# Designing a minibinder for an acyl-ACP thioesterase domain

This site asks one binder to satisfy two kinds of chemistry: hydrophobic side chains that favor burial, and acidic groups and backbone atoms that need polar partners once water is displaced. The target is an acyl-ACP thioesterase N-terminal hotdog domain-containing protein from Flavobacteriia, and the binder is a helical protein of 64 residues.

Target sequence: MFEKKIRVQQSDLDQLEHVNNVKYVDWVQDIALEHWNKKAPLEMQEKWVWVMTKHCIEYRKASFLGNTISVKTYLESSNGAMATRIVEFYNESDNKASVTSTTSWCLLDASTFKPKRIPEDVSAVFIE

Starting binder: GLHPLYLELLRAPPEDEPRRRRLRAELRVIVAEVQANGDPDAALRRAFAGQIQHQVDKMEREAQ

The two are predicted to dock like this:
């Protein structure tokens, strides 16, 4: 489990004064890469890269300027070279996610850019 | 290559803006070259370049 908080700023809003749906797509990619970059040893980061190949996102409830959004993310599953990541966005103290995302990520050898089966030491990075 | 240069940017001290600016510029050149390659077998490389471009653009905005 990896977590962070985001304070909604004016630049995050669309013309309806809601957080832009595209901004959530941006935040999903950011927290996923942040999770890897903060938890993986430097040598592991040099050897492996992750590429998103599929993104499914559900927008259930709008968020507004000045709201604090708690973002939680974890790997739900992995199979071969592919991992499935969940990202949940909680507005203020709400107990139901306002936005949820499921992404598919492919592990690539950084030198060849070919898919590689996720090694156990790599998957262990996300468990702590 | 694209990946080693990106890692160098991530490791550069936040206060060393001249180095960070130079690294972002170099990355943009390489990203453009990768994105211009229409080879169907390079789709994953282009996807990775797109992820890098997004991060570089974000860092540029934060530096303003």
């Amino acid at each position: 489990m990896f977590e962070k908080k985001i304070r909604v700023q004016q630049s995050d809003l669309d013309q309806l004064e809601h957080v832009n749906n595209v901004k959530y797509v941006d935040w999903v990619q950011d927290i996923a890469l942040e999770h890897w970059n903060k938890k993986a040893p430097l040598e592991m980061q040099e050897k492996w890269v992750w590429v998103m190949t599929k993104h499914c996102i559900e927008y259930r409830k709008a968020s507004f300027l000045g709201n604090t959004i708690s973002v939680k993310t974890y790997l739900e599953s992995s199979n071969g070279a592919m991992a499935t990541r969940i990202v949940e966005f909680y507005n203020e103290s709400d107990n139901k996610a306002s936005v949820t995302s499921t992404t598919s990520w492919c592990l690539l050898d950084a030198s060849t850019f070919k898919p590689k089966r996720i090694p156990e030491d790599v998957s262990a990075v996300f468990i702590e | 290559g694209l990946h080693p240069l990106y890692l160098e940017l991530l490791r550069a001290p936040p206060e060393d803006e001249p180095r960070r600016r130079r690294l972002r510029a170099e990355l943009r050149v390489i990203v453009a070259e990768v994105q211009a390659n229409g080879d169907p077998d390079a789709a994953l490389r282009r996807a990775f370049a797109g992820q890098i471009q997004h991060q570089v653009d974000k860092m540029e905005r934060e530096a303003q």

All structures and binding effects here are computed, and however plausible, none has been measured.

The binder's helix 1 lies against the target's Leu42, Gln45 and Glu46. Its helix 3 runs from the target's Phe113, across the strand holding Val49 to Met52, to the acidic Asp26 and Asp30. Below, changed residues belong to the binder and their contact partners to the target. Each variant is made from, and compared with, the running best.

## Variant 1

Problem: Tyr6 has no steady contact, while Gln55 hydrogen-bonds to Asp30 and rests on Leu33. What does Tyr6→Gln + Gln55→Arg do?

Solution: It is predicted to destabilize the complex greatly. No reliable binding arrangement emerges, so contacts cannot explain the loss.

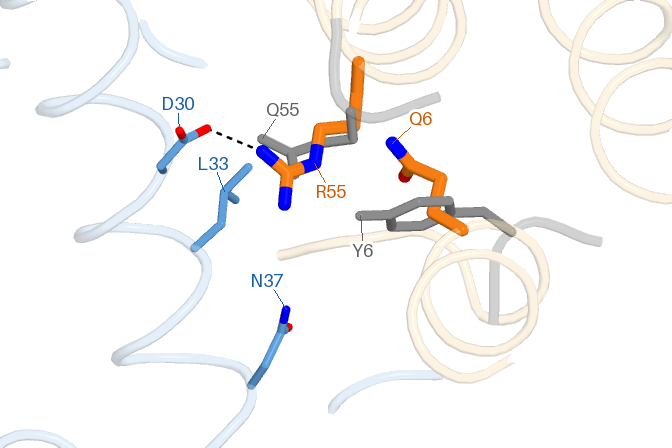
Tyr6→Gln + Gln55→Arg near the target's Asp30, Leu33 and Asn37, with old side chains gray, new ones orange and target residues blue. In every panel, a dashed line is a polar contact in that particular model; some don't hold up in repeat predictions, and the text doesn't count them.

## Variant 2

Problem: Leu44 lies against Leu108 and Pro115, and His54 hydrogen-bonds to Asp26. How does Leu44→Asn + His54→Arg fare?

Solution: The pair is predicted to be helpful and is carried forward. Asn44 keeps Leu108 and hydrogen-bonds to the Phe113 backbone, while Arg54 bonds to Gln29. Satisfying a loop's backbone may be worth more than covering it with hydrocarbon.

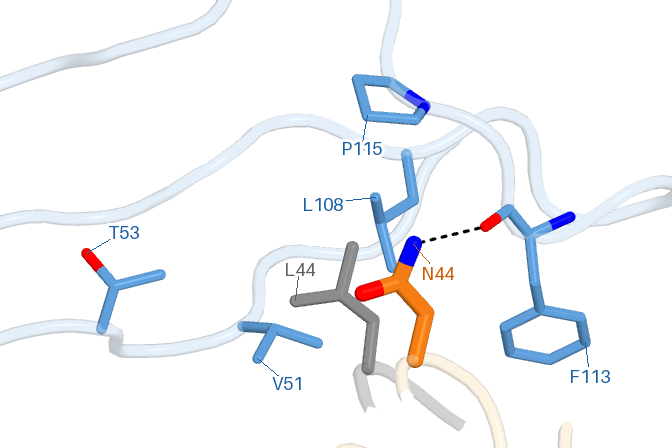
Leu44→Asn beside the target's Leu108, Phe113 and Pro115.

## Variant 3

Problem: His3 bonds to the Gln45 backbone and touches Glu46, Val49 and Ala110; Phe48 contacts Val49, Val51 and Phe113. What follows from His3→Phe + Phe48→Leu?

Solution: By the model, this variant is far less likely to bind, and its placement is uncertain. Leucine may underfill the hydrophobic patch, or phenylalanine may crowd position 3.

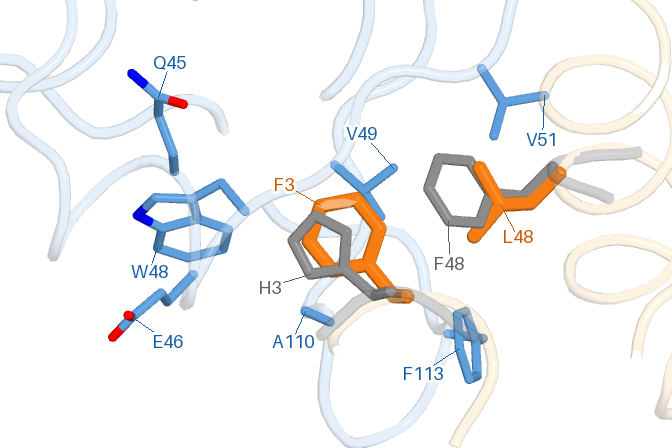
His3→Phe + Phe48→Leu near the target's Gln45, Val49, Val51 and Phe113.

## Variant 4

Problem: Leu2 has no steady partner, and Arg45 leans on Phe113. What is expected of Leu2→Ile + Arg45→Ile?

Solution: The changes are predicted to stabilize the complex, and both stay. Ile45 packs against Phe113, which Ile2 also grazes. That aromatic ring probably prefers compact hydrocarbon to a flexible, charged neighbor.

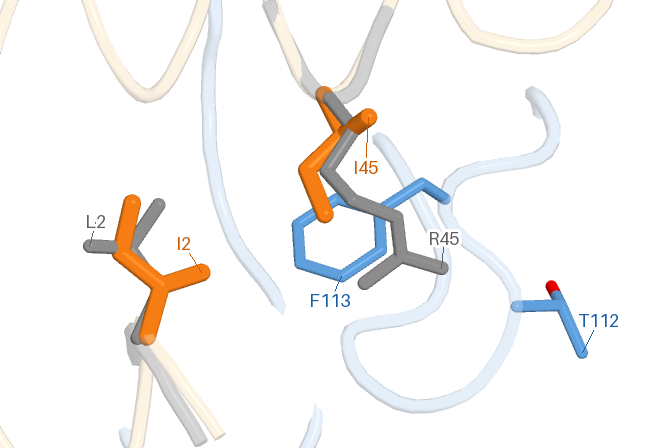
Leu2→Ile + Arg45→Ile beside the target's Thr112 and Phe113.

## Variant 5

Problem: Gln51 hydrogen-bonds to the backbone of Trp50 and Met52, and Gln55 meets Asp30 and Leu33. Where does Gln51→Leu + Gln55→Ala lead?

Solution: It is predicted to be very harmful. Leu51 touches Gln29, Val51 and Trp105, and Ala55 has no steady contact. Leucine likely covers the strand's polar backbone without replacing the lost hydrogen bonds.

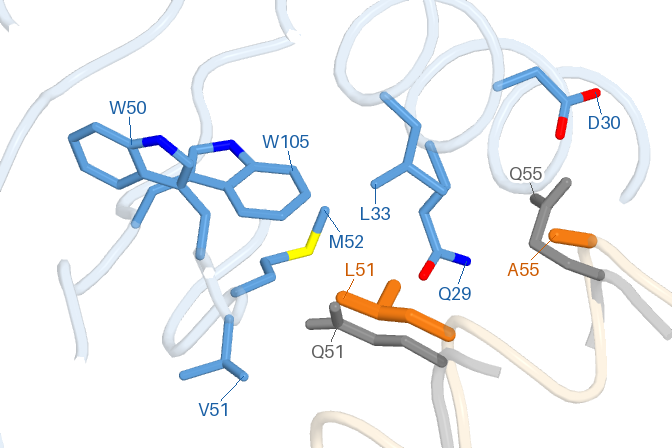
Gln51→Leu + Gln55→Ala near the target's Asp30, Trp50, Met52 and Trp105.

## Variant 6

Problem: Ile2 grazes Phe113, Phe48 covers Val49, Val51 and Phe113, and Arg54 bonds to Gln29. What about Ile2→Val + Phe48→His + Arg54→Val?

Solution: The trio is predicted to destabilize the complex. Val2 loses contact, His48 misses Val51, and Val54 only brushes Gln29. The binder's Gln55 also loses its bond to Asp30. The smaller side chains seem to loosen the fit.

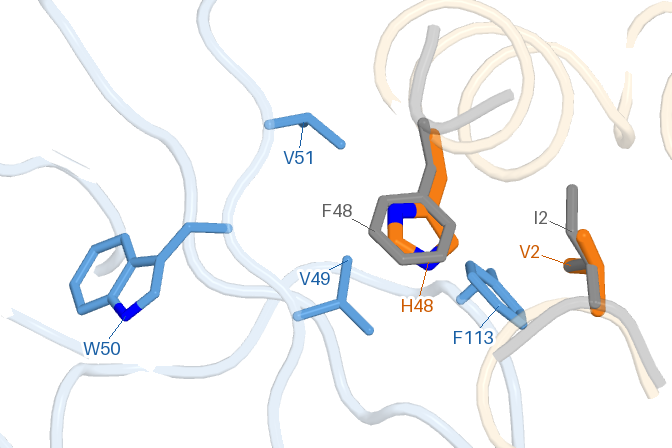
Ile2→Val + Phe48→His near the target's Val49, Val51 and Phe113.

## Variant 7

Problem: Arg11 touches Leu42 and forms a salt bridge with Glu46; Lys58 forms one with Asp30. How does Arg11→Tyr + Lys58→Arg compare?

Solution: It is predicted to be harmless, with no clear gain, and is not kept. Tyr11 retains Leu42 and bonds to Gln45, while Arg58 preserves the Asp30 bridge. The exchanged interactions appear roughly equivalent.

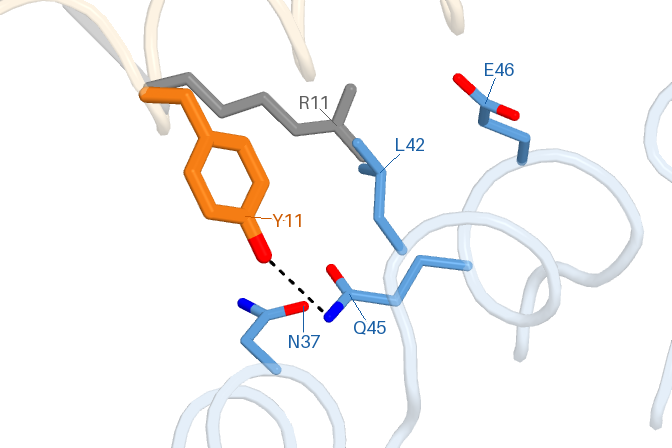
Arg11→Tyr beside the target's Leu42, Gln45 and Glu46.

## Variant 8

Problem: His3 bonds to the Gln45 backbone and touches Val49 and Ala110, Gln55 meets Asp30 and Leu33, and Glu60 has no steady partner. What does His3→Leu + Gln55→Val + Glu60→Asp do?

Solution: The model finds this variant more likely to bind, making it the running best. Leu3 sits against Glu46 and Val49, Val55 skims Leu33, and Asp60 remains unengaged. Hydrophobic fit may compensate for the surrendered hydrogen bonds.

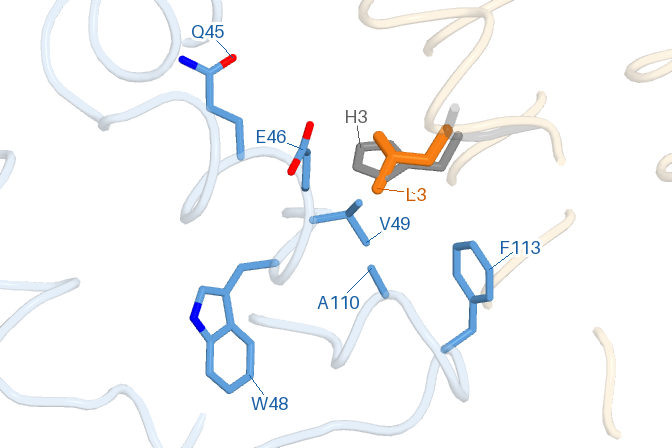
His3→Leu near the target's Gln45, Glu46 and Val49.

## Variant 9

Problem: Arg54 bonds to Gln29, and both it and Lys58 form salt bridges with Asp30. What happens with Arg54→Tyr + Lys58→Leu?

Solution: A large destabilization of the complex is predicted. Tyr54 hydrogen-bonds to Asp26 and Leu58 lies against it, but both salt bridges disappear. Neutral contacts seem a poor substitute for positive charge on this acidic helix.

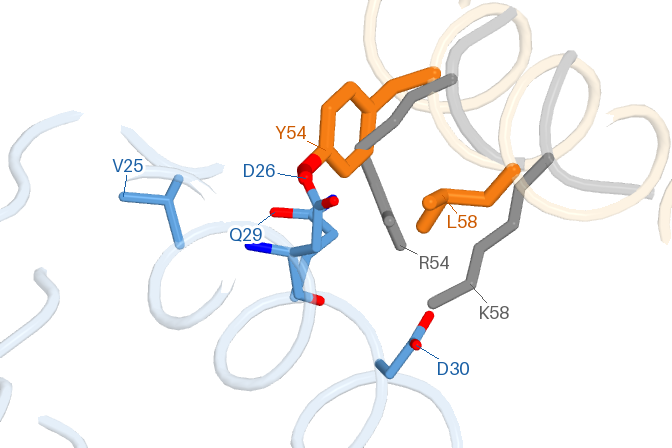
Arg54→Tyr + Lys58→Leu facing the target's Asp26, Gln29 and Asp30.

## Variant 10

Problem: Ala47 touches Val51, and Arg54 engages Gln29 and Asp30. How does Ala47→Trp + Arg54→Asn fare?

Solution: This pair is predicted to be very harmful. Trp47 bonds to the Met52 backbone and contacts Thr53, while Asn54 scarcely reaches Gln29. Lost charge and reach may be responsible, though tryptophan's bulk could contribute.

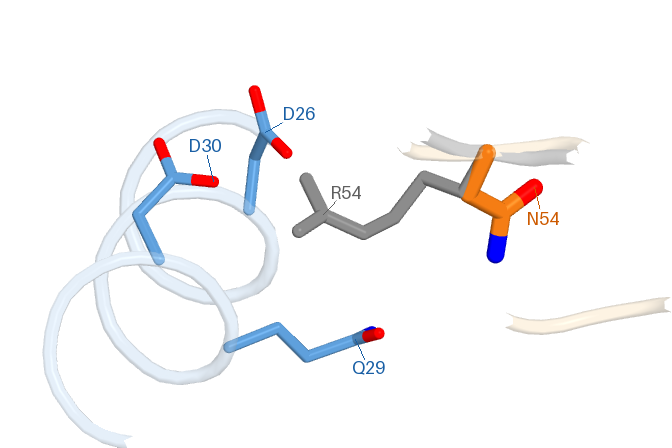
Arg54→Asn facing the target's Asp26, Gln29 and Asp30.

## Variant 11

Problem: Leu7 rests on Gln45 and Glu46; Asn44 touches Leu108 and Phe113 and bonds to the latter's backbone. What follows from Leu7→Met + Asn44→Glu?

Solution: Binding becomes less likely, by the model. Met7 keeps both partners, but Glu44 retains only Leu108. The lost backbone bond is the likelier cause, since a carboxylate lacks asparagine's hydrogen-bond donor.

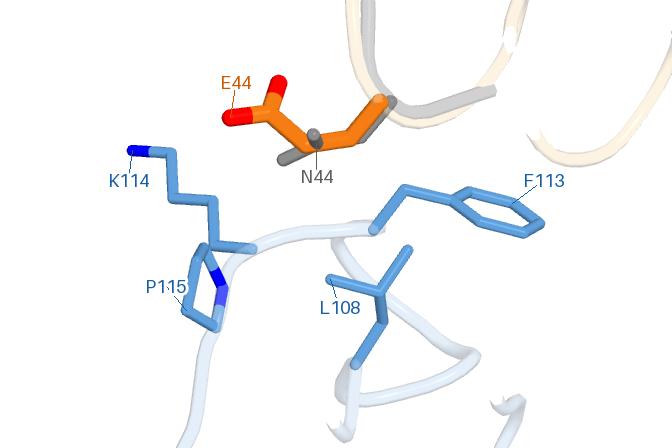
Asn44→Glu beside the target's Leu108 and Phe113.

## Variant 12

Problem: Asn44 bonds to the Phe113 backbone, Phe48 covers Val49, Val51 and Phe113, and Arg54 engages Gln29 and Asp30. What is expected of Asn44→Ser + Phe48→Met + Arg54→Leu?

Solution: It is predicted to destabilize the complex severely, leaving no dependable structure. An amide, a ring and a charge leave helix 3 together, so the blame cannot be divided.

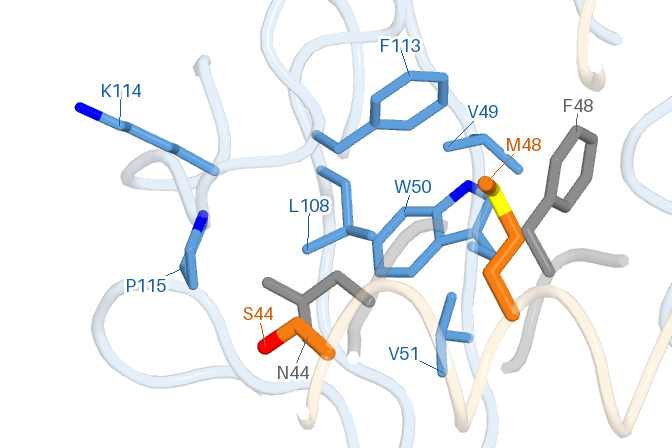
Asn44→Ser + Phe48→Met near the target's Val49, Val51, Leu108 and Phe113.

## Variant 13

Problem: Leu3 contacts Glu46 and Val49, and Leu7 contacts Gln45 and Glu46. What does Leu3→Asn + Leu7→His do?

Solution: The changes are predicted to be harmful. Both new residues hydrogen-bond to the Gln45 backbone, Asn3 also to that of Glu46, and the binder's Arg11 regains its salt bridge. These gains apparently fail to repay the lost leucine packing.

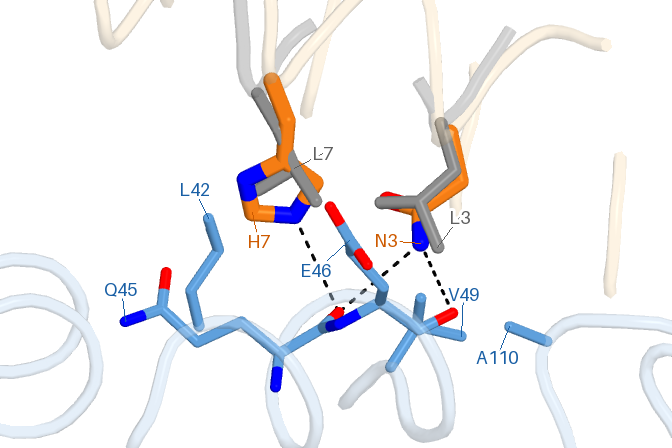
Leu3→Asn + Leu7→His near the target's Gln45, Glu46 and Val49.

## Variant 14

Problem: Leu7 lies on Gln45 and Glu46, and Asn44 meets Leu108 and the Phe113 backbone. Where does Leu7→Arg + Asn44→Tyr lead?

Solution: The model makes binding far less likely. Arg7 only grazes Gln45. Tyr44 spreads over Val51, Cys106, Leu108 and Pro115 but loses the backbone bond, suggesting that broader contact cannot offset both losses.

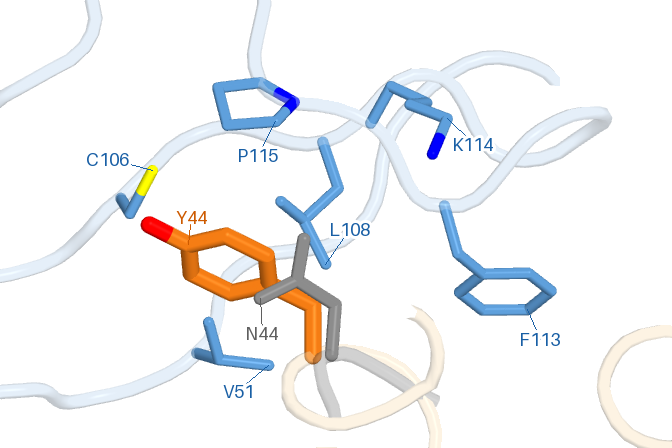
Asn44→Tyr among the target's Val51, Cys106, Leu108 and Pro115.

## Variant 15

Problem: Phe48 contacts Val49, Val51 and Phe113, while Arg54 engages Gln29 and Asp30. How does Phe48→Trp + Arg54→Glu compare?

Solution: It is predicted to destabilize the complex. Trp48 keeps the same partners, though the binder's Ala47 loses Val51, and Glu54 hardly touches Gln29. Placing negative charge near the target's aspartates is a plausible cause.

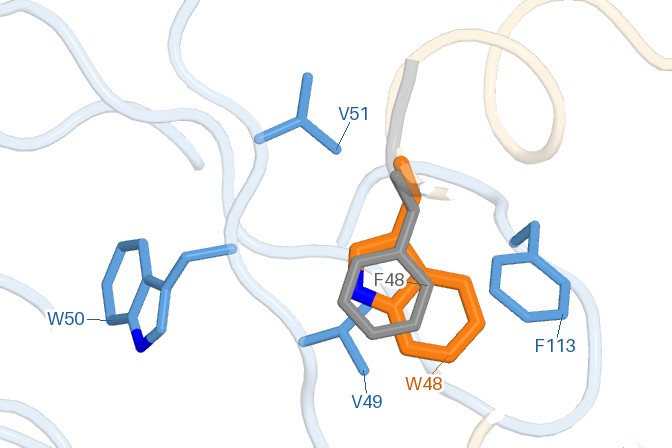
Phe48→Trp against the target's Val49, Val51 and Phe113.

## Variant 16

Problem: Tyr6 brushes Leu33, and Ile52 has no steady partner. What happens with Tyr6→Phe + Ile52→Val?

Solution: The pair is predicted to be helpful and joins the running best. Phe6 now packs against Leu33, while Val52 remains unengaged. Removing the hydroxyl may let the ring settle onto a nonpolar neighbor.

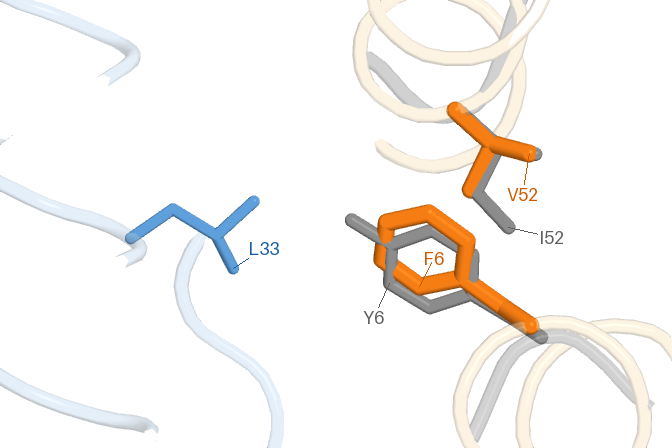
Tyr6→Phe + Ile52→Val with the target's Leu33.

## Variant 17

Problem: Val55 skims Leu33, and Lys58 forms salt bridges with Asp26 and Asp30. What about Val55→Ala + Lys58→Thr?

Solution: This variant is less likely to bind, by the model. Ala55 grazes Gln29 and Leu33, and Thr58 only brushes Asp30. The lost bridges probably matter, and the binder's Arg61 now approaches the target's like-charged Lys23.

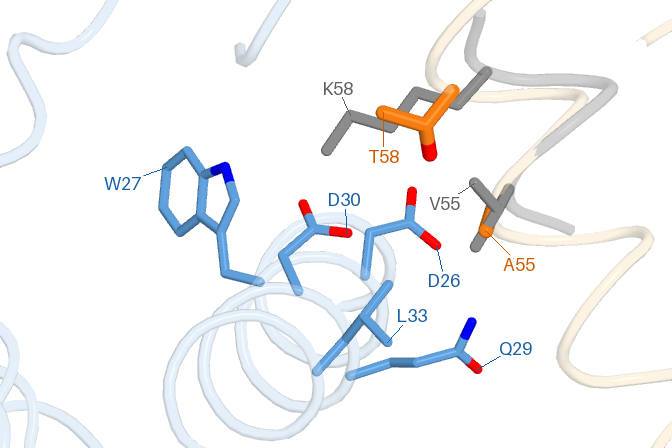
Val55→Ala + Lys58→Thr near the target's Asp26, Asp30 and Leu33.

## Variant 18

Problem: Arg11 rests on Leu42, and Asn44 meets Leu108 and the Phe113 backbone. How does Arg11→Glu + Asn44→Phe fare?

Solution: It is predicted to be very harmful, and the binder cannot be placed with confidence. Phenylalanine's ring cannot replace the amide's bond, and Glu11 might repel the target's Glu46.

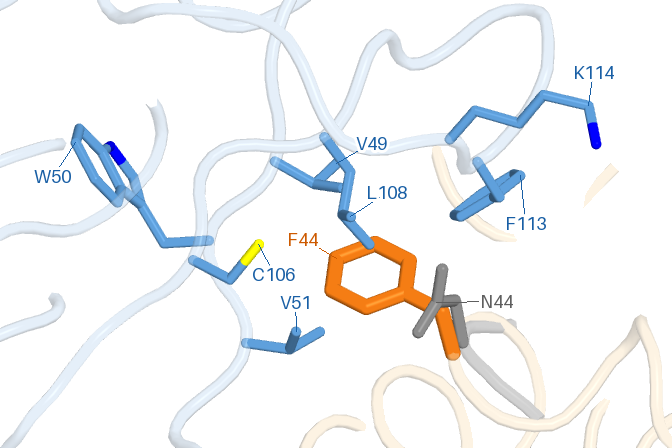
Asn44→Phe, laid onto the earlier design's pose, near the target's Leu108 and Phe113.

## Variant 19

Problem: Leu3 contacts Glu46 and Val49, and Asn44 bonds to the Phe113 backbone. What follows from Leu3→Glu + Asn44→Gln?

Solution: The changes are predicted to destabilize the complex greatly, with no trustworthy arrangement. Glu3 would bring negative charge near the target's Glu46, and glutamine may hold its amide too far out.

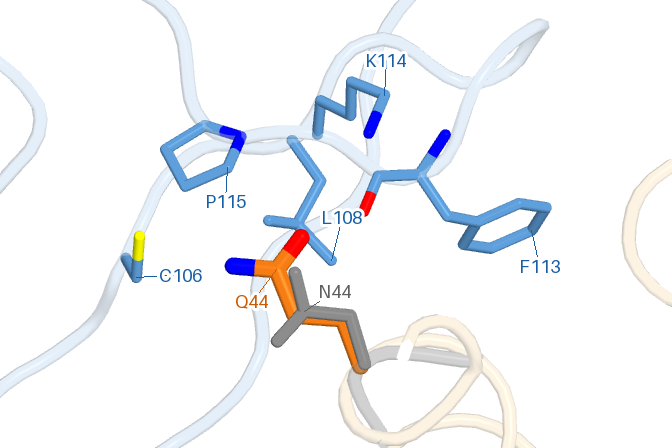
Asn44→Gln, laid onto the earlier design's pose, near the target's Leu108 and Phe113.

## The resulting design

The overall best is variant 16, which also carries the changes of variants 2, 4 and 8. By the model, it is far more likely to bind than the starting binder, and its interface is confidently predicted.

Final binder: GILPLFLELLRAPPEDEPRRRRLRAELRVIVAEVQANGDPDAANIRAFAGQVQRVVDKMDREAQ

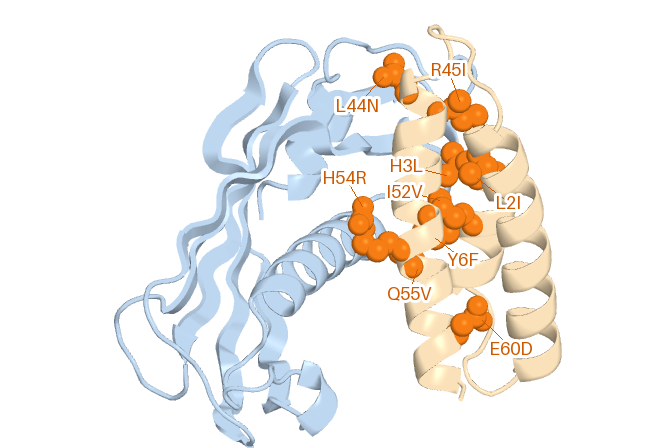
The final complex, with the target pale blue, the binder pale orange and side chains that differ from the start as orange spheres.

## What this target wants

Every variant combines changes, so preferences at single positions are inferences.

On the binder's helix 3, the predictions favor Asn44 and Gln51, amides that bond to the target's backbone at Phe113 and at Trp50 and Met52. Between them, they favor hydrophobic Ile45, Ala47 and Phe48 against the target's Phe113, Val51 and Val49. Farther along, they favor long, positive side chains at 54 and 58, facing the target's Gln29, Asp26 and Asp30.

On helix 1, they favor the binder's Leu3 and Leu7 against the target's Gln45, Glu46 and Val49, and its Phe6 against the target's Leu33. Position 11 appears to accept arginine or tyrosine.

The predictions argue against replacing either backbone-binding amide or Phe48, removing positive charge at 54 or 58, trading helix 1's leucines for polar residues, and placing acids near the target's own.